# Designing an antibody Fv against a Chloroflexota carrier domain

The target is a carrier domain-containing protein from Chloroflexota: MDYRESLRNYIQNDLLANQAGVNIGYDDDLLLSGLLNSLSVMRLVSHIQEYYRIEVPVEDVIIENFATVQALADYLKQRGI

The starting Fv, with heavy (H:) and light (L:) chains each numbered sequentially, is: VH: QVQLVQSGAEVKKPGSSVKVSCKASGYNFTNYALHWVRQAPGQGLEWMGWIDPELGVEQYNEKFKGRVTITADKSTSTAYMELSSLRSEDTAVYYCARLDEQGNYWGQGTTVTVSS VL: DIQMTQSPSSLSASVGDRVTITCKASQNIGIYLAWYQQKPGKAPKSLISSASNLQSGVPSRFSGSGSGTDFTLTISSLQPEDFATYFCQQQLLIYLTFGQGTKVEIK

Predicted starting complex, target first:
């Protein structure tokens, strides 16, 4: 399964559902662009833990892991899922 | 207007627990995270954790190692913070706060004193 | 987590002085930074959100600037009610951190 497409679909269709016409690419900046706010990041962490059945430690919730769909996918691969 | 009103001061023995309430008004309670922050006498501000009141999901500062529990009641727009196994160094003012890009709002604080 | 370092830890100033407080983040936080004022025995009072946005009811002598890792709070002409402790706080992600505070005292 391609983590990137699953993550993009959740972010685009659930977290950003109220923003018409949003189409995010795998390398689009999610955080520093202001596209995701802090509550959206909190909900993204919750989704990842529930859907992929992993624990995401607070210290892993950093820009390097969460800035893009690609970075999130790389993080999940590092976690061995 | 956003308002966060906390429960009154508490005096506790070491080893006991405290539960502080925070009633929110003036905004849609489930649309914003609610944070807990404490301040020991003469010290800076220390973030304890947050809750998503819609989903009931929380995150905690690892420093508190399972001693803190944050909950929310959507029907009363009230958040709670419970700190267990109290020690003298837990003597502090405890604040609830709505901290986000839309604005920052603080409760009045609840003094918790832990003494034998 | 993201470390927030304020400078200076304290300063002495006179009414009318221009006061500058800096805050440095250990990594890029964009504009997700808040400034607070706190007086003894009181809850923190919100001054600035999103690095530069003045909160409603805050006097225009307060201003915030910066982005990325380096941020500044400026008080253009210090007033008697401005003697307090000032905190910065990052809000980029779910693990929030505060600067250690800057105490502004009467010279």
């Amino acid at each position: 399964m391609d983590y990137r497409e699953s993550l993009r679909n959740y972010i685009q269709n659930d977290l950003l559902a109220n923003q018409a016409g949003v189409n995010i690419g795998y390398d689009d900046d999610l955080l520093l662009s202001g596209l995701l706010n802090s509550l959206s990041v909190m909900r993204l962490v919750s989704h990842i833990q529930e859907y992929y059945r992993i624990e995401v430690p607070v210290e892993d919730v950093i820009i390097e892991n969460f800035a893009t769909v690609q970075a999130l996918a790389d993080y999940l691969k590092q976690r061995g899922i | 207007q956003v308002q966060l009103v906390q429960s009154g001061a508490e005096v506790k023995k070491p080893g006991s627990s405290v539960k502080v309430s925070c009633k929110a008004s003036g905004y849609n309670f489930t649309n914003y995270a609610l944070h807990w922050v404490r301040q020991a006498p003469g010290q800076g501000l220390e973030w304890m954790g947050w809750i998503d009141p819609e989903l009931g999901v929380e995150q905690y500062n690892e420093k508190f190692k399972g001693r803190v529990t944050i909950t929310a009641d959507k029907s009363t727009s009230t958040a709670y913070m419970e700190l267990s196994s109290l020690r003298s160094e837990d003597t502090a003012v405890y604040y609830c706060a709505r901290l986000d890009e839309q604005g920052n709002y603080w409760g009045q604080g609840t003094t918790v004193t832990v003494s034998s | 987590d993201i470390q927030m370092t304020q400078s200076p830890s304290s300063l002495s100033a006179s009414v009318g002085d221009r006061v500058t407080i800096t805050c440095k983040a250990s990594q890029n936080i964009g504009i997700y930074l808040a400034w607070y004022q706190q007086k003894p025995g009181k809850a923190p009072k919100s001054l600035i959100s999103s690095a530069s946005n003045l909160q409603s009811g805050v006097p225009s002598r307060f201003s915030g600037s910066g982005s990325g890792t380096d941020f500044t709070l400026t008080i253009s002409s210090l007033q008697p009610e401005d003697f307090a402790t000032y905190f910065c706080q990052q809000q980029l992600l779910i693990y929030l951190t505060f600067g250690q505070g800057t105490k502004v005292e009467i010279k």

All structures and binding outcomes here are computer predictions, not measurements.

## Step 1

The first swaps are N to F at position L:28, which touches target L32, and I to Y at position L:94, which rests on target V41, M42 and V61. Predicted binding is weaker, so the starting Fv remains the working design. Both rings keep those partners and L:Y94 adds target S38, but L:Y32 moves its backbone hydrogen bond from target L31 to L32. The extra bulk may disturb the fit, though neither swap can be singled out.

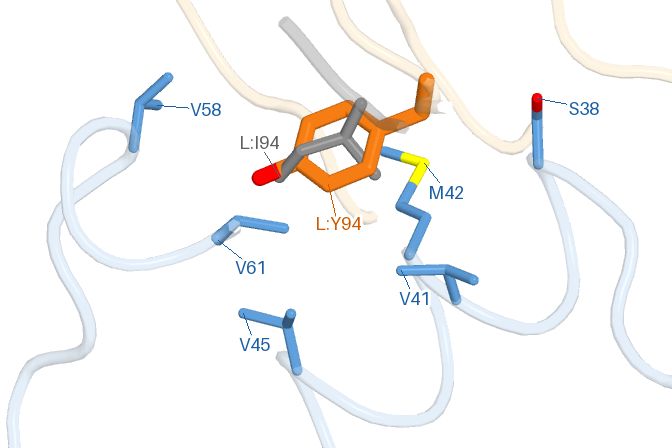
I to Y at L:94 near target V41, M42 and V61, with the old side chain gray, the new one orange and target residues blue. Here and below, any dashes link polar atoms that lie close in one sampled model; the description keeps to bonds found in a majority of the models.

## Step 2

N to K at position H:31 accompanies G to P at position L:30. The old residues only graze target L39 and L32, respectively. Predicted affinity holds steady, and neither swap is kept. The lysine stays peripheral, while the proline packs against target L32 and I63 without evident net benefit.

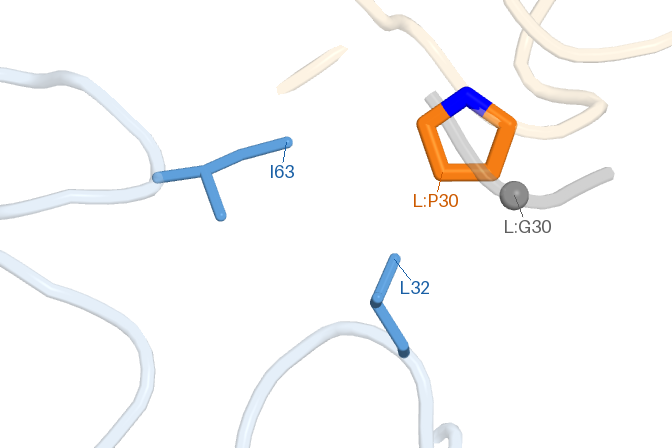
G to P at L:30 beside target L32 and I63.

## Step 3

The swaps are V to L at position H:57, which brushes target S46, and L to Y at position L:96, which has no lasting target contact. Predicted binding is much stronger, and both enter the working design. H:L57 lies against target M42, R43 and S46, while L:Y96 just reaches target S38. Leucine's longer branch plausibly covers more of this helix, but either swap could account for the gain.

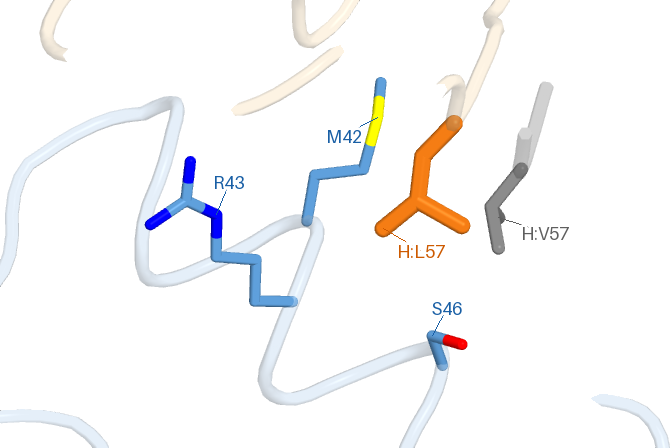
V to L at H:57 with target M42, R43 and S46.

## Step 4

Y to F at position L:95 alters a ring resting on target V58, and Y to I at position L:96 replaces the ring near target S38. Predicted affinity falls sharply, and both tyrosines stay. L:F95 still meets V58, whereas L:I96 makes no steady contact. This hints that the tyrosine at L:96 matters more than its light touch suggests.

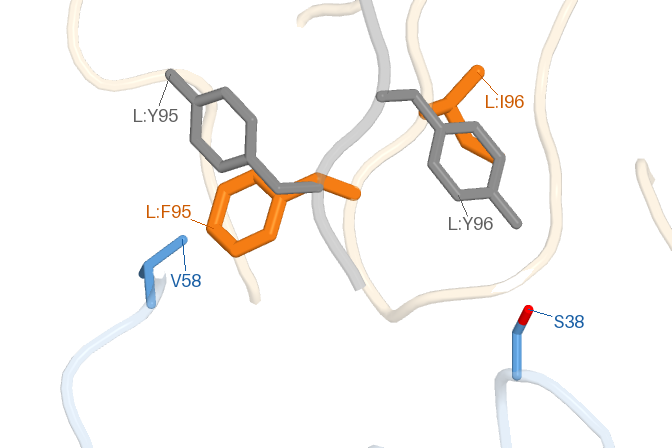
Y to F at L:95 and Y to I at L:96, with target S38 and V58.

## Step 5

Y to M at position L:32, here against target I63, is paired with I to M at position L:94, against target M42 and V61. Predicted binding is about the same, and the working design stands. L:M32 meets target G34 instead, and L:M94 adds target V41. Elsewhere, gains such as a hydrogen bond from H:E101 to target N37 may offset losses such as L:Y95 leaving target V58.

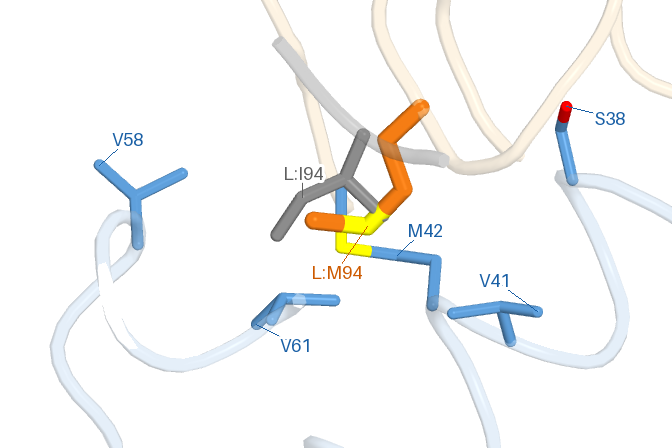
I to M at L:94 among target V41, M42 and V61.

## Step 6

The only swap is G to L at position L:30, where glycine scarcely reaches target I63. Predicted affinity rises, and the leucine is carried forward. It packs against target L31, L32 and I63, probably burying a hydrophobic patch that glycine leaves open. Proline covered less of this patch in step 2. The heavy chain also gains contacts, including the hydrogen bond from H:E101 to target N37.

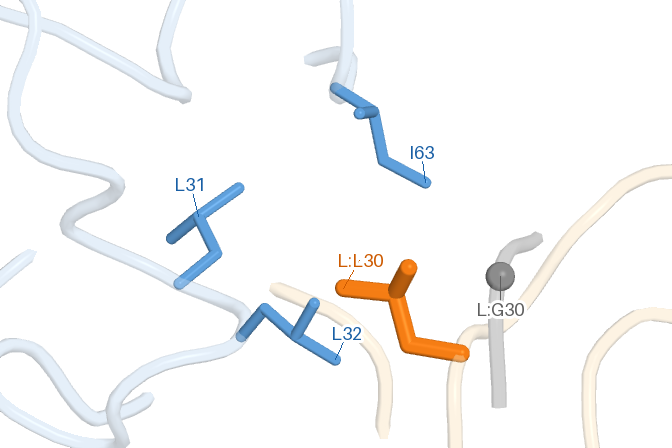
G to L at L:30 with target L31, L32 and I63.

## Step 7

Next comes L to M at position L:93. The leucine sits among target L31, V41, V61 and I62, and its backbone hydrogen-bonds to target S38. Predicted binding hardly changes, so leucine stays. Methionine preserves all of this and extends to target I63 and F66. Its greater reach may be offset by the cost of ordering a more flexible side chain.

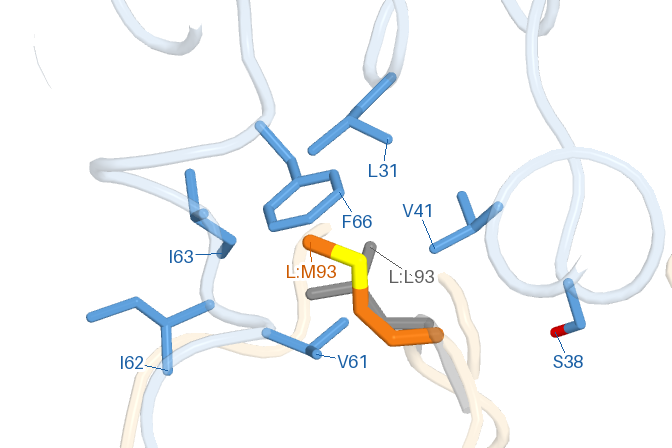
L to M at L:93 amid target L31, V41, V61, I62, I63 and F66.

## Step 8

A to G at position H:33 trims a residue that skims target L39. Y to F at position L:32 changes a residue that hydrogen-bonds to the backbone of target L31. Predicted binding is stronger, and both swaps join the working design. H:G33 remains marginal, L:F32 packs on target L31, and L:I31 gains target L32, although H:Q59 leaves target M42. Nonpolar packing may suit these leucines better than a hydroxyl does, but the glycine could also contribute.

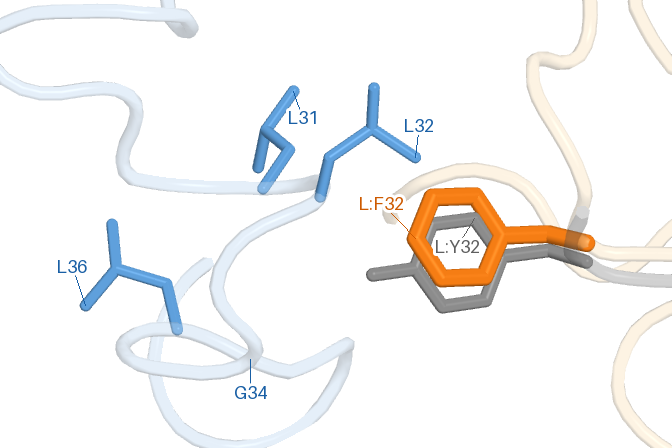
Y to F at L:32 near target L31 and L32.

## Step 9

F to A at position L:32 replaces the ring on target L31. L to E at position L:93 replaces the leucine among target L31, V41, V61 and I62. Predicted affinity falls steeply, and both swaps are dropped. The model finds no reliable binding pose, so new contacts cannot be assigned. Losing a ring and bringing a charge into hydrophobic surroundings are both plausible causes.

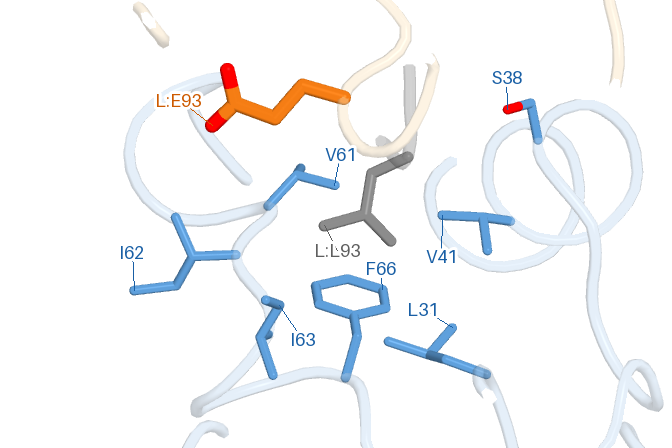
L to E at L:93, laid onto the earlier design's pose, near target L31, V41, V61 and I62.

## Step 10

The swaps are E to Q at position H:58, at the fringe of target M42, and L to F at position L:92, against target I63. Predicted binding is weaker, and neither is retained. Both new residues keep the same partners, but L:I31 loses target L32 and L:F32 loses target L31. The larger ring may displace the neighboring CDR-L1 loop, although its effect is not isolated.

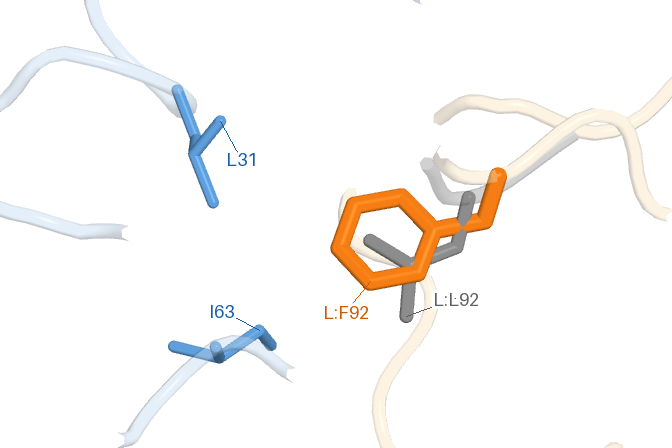
L to F at L:92 beside target L31 and I63.

## Step 11

I to Q at position L:94 changes a residue now nestled against target V41, M42, V58 and V61. Predicted affinity falls a long way, so isoleucine stays. Glutamine hydrogen-bonds to the backbones of V58 and V61 but packs only on V58. The contacts of L:I31, L:F32 and L:L93 with the target's L31–L32 patch also disappear. The new hydrogen bonds apparently cannot repay the lost hydrophobic burial.

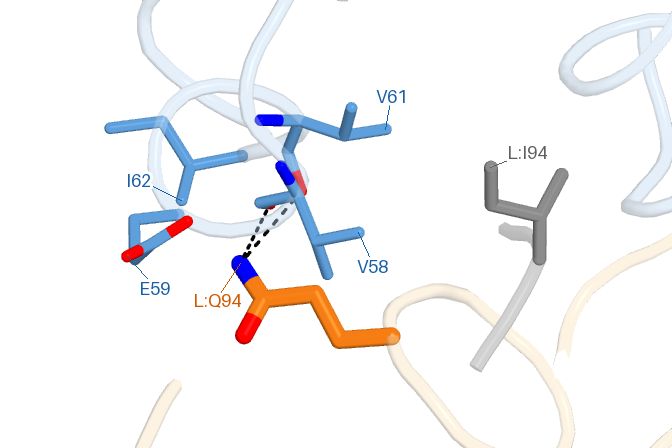
I to Q at L:94 near target V58 and V61, with the old binder laid onto the new pose.

## Step 12

I to L at position L:94 comes with Y to L at position L:95. The isoleucine touches target V41, M42, V58 and V61, and the tyrosine touches V58. Predicted binding stays level, leaving the working design as it is. The leucines reproduce these contacts, suggesting that hydrophobic character matters more at L:94 than the exact branching.

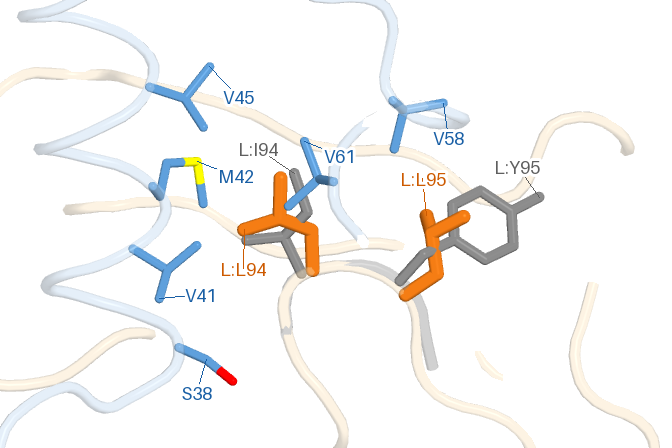
I to L at L:94 and Y to L at L:95, with target V41, M42, V58 and V61.

## Step 13

N to I at position H:31, which grazes target L39, accompanies D to W at position H:52, which packs on L39 and forms a salt bridge with target R43. Predicted affinity falls, and both swaps are discarded. The pose shifts, with H:W52 against target L39, M42 and R43, and the H:I31 backbone hydrogen-bonded to R43. Despite other new contacts, the salt bridge is gone, H:T30 loses its hydrogen bond to R43, and H:W50 leaves target S38 and L39. Replacing a compact anion with a bulky ring is the likelier cause.

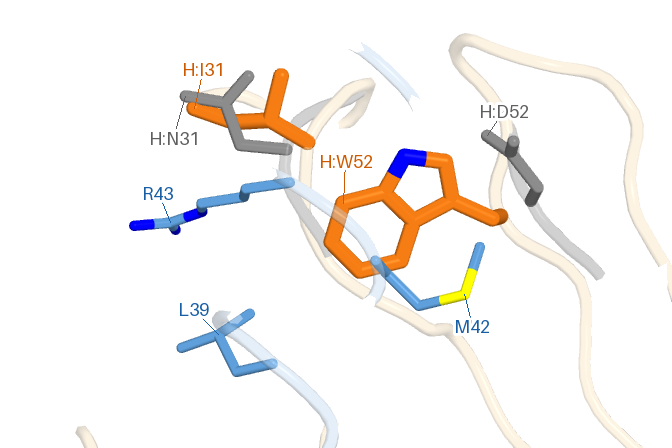
D to W at H:52 and N to I at H:31 near target L39, M42 and R43, with the old binder laid onto the new pose.

## Step 14

I to V at position L:94 shortens the side chain against target V41, M42, V58 and V61, while Y to E at position L:95 places a charge by V58. Predicted binding is essentially unchanged, and the pair is set aside. Valine loses only V58, which the glutamate still touches. L:95 may be exposed enough for a charge to remain in water.

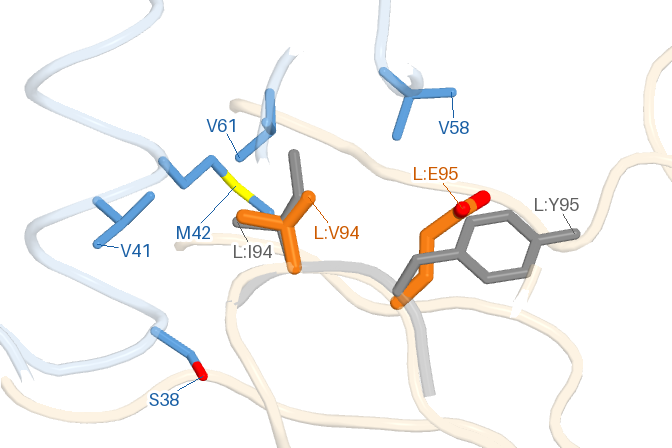
I to V at L:94 and Y to E at L:95, with target V41, M42, V58 and V61.

## Step 15

Y to L at position L:95, against target V58, is now made alone. Predicted affinity is much as before, and tyrosine remains. Leucine keeps the contact, so the ring appears dispensable. This points further toward L:96 as the source of the loss in step 4.

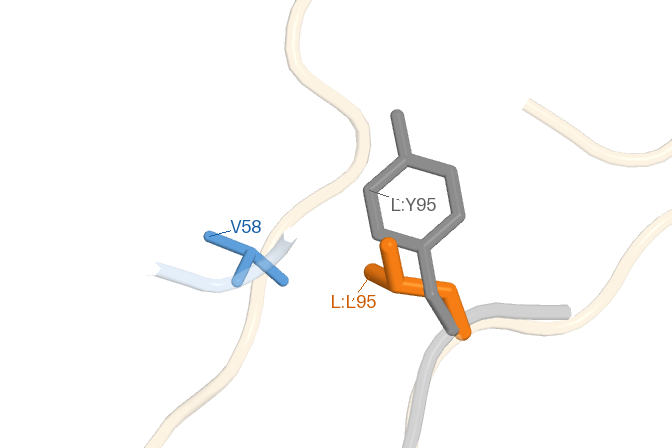
Y to L at L:95 beside target V58.

## Step 16

The swaps are I to F at position L:31, touching target L32, and Y to F at position L:95, touching target V58. Predicted binding shows no real change, and neither is adopted. Both contacts persist, and L:Q91 gains a backbone hydrogen bond to target S38. Both positions seem to accommodate phenylalanine without profiting from it.

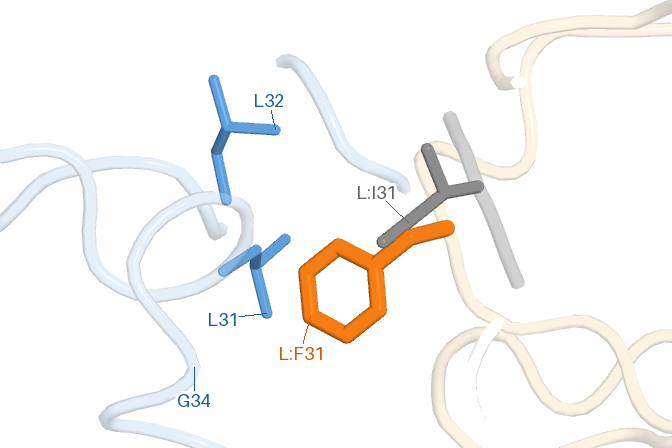
I to F at L:31 near target L31, L32 and G34.

## Step 17

Y to A at position H:32, which barely reaches target L39, is combined with N to R at position L:28, now against target I63. Predicted affinity is similar, so the working design is unchanged. The replacements keep the same contacts, as might be expected of tolerant positions at the rim.

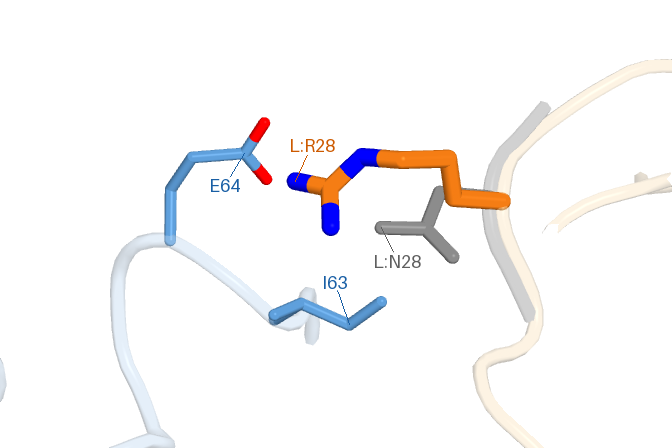
N to R at L:28 near target I63 and E64.

## The resulting design

The best design overall comes from step 8: VH: QVQLVQSGAEVKKPGSSVKVSCKASGYNFTNYGLHWVRQAPGQGLEWMGWIDPELGLEQYNEKFKGRVTITADKSTSTAYMELSSLRSEDTAVYYCARLDEQGNYWGQGTTVTVSS VL: DIQMTQSPSSLSASVGDRVTITCKASQNILIFLAWYQQKPGKAPKSLISSASNLQSGVPSRFSGSGSGTDFTLTISSLQPEDFATYFCQQQLLIYYTFGQGTKVEIK

It carries H:G33, H:L57, L:L30, L:F32 and L:Y96. Its predicted binding is much stronger than that of the starting Fv, and its interface is modelled with confidence.

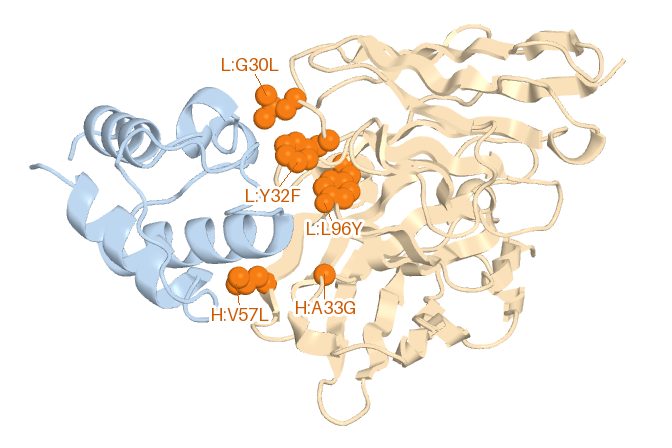
The final complex, with the target pale blue, the binder pale orange and side chains that differ from the start as orange spheres.

## What this target wants

The predictions favor hydrophobic side chains of moderate size at the center. L:93 takes leucine or methionine against target L31, V41, V61 and I62. L:94 accepts isoleucine, leucine, valine or methionine against target V41, M42 and V61. On the target's L31, L32 and I63 patch, leucine at L:30 gives the clearest single gain, alongside L:F32 and L:L92.

Along the target helix, the favored arrangement has H:W50 over S38, L39 and M42, H:L57 over M42, R43 and S46, and H:D52 paired with R43. L:Y96, which hydrogen-bonds to target S38 in the final model, also appears worth keeping. L:95 is permissive.

The predictions argue most clearly against polar glutamine at L:94. From paired swaps, they also caution against charge at L:93, alanine at L:32, isoleucine at L:96, and bulky rings at L:92, L:94 or H:52.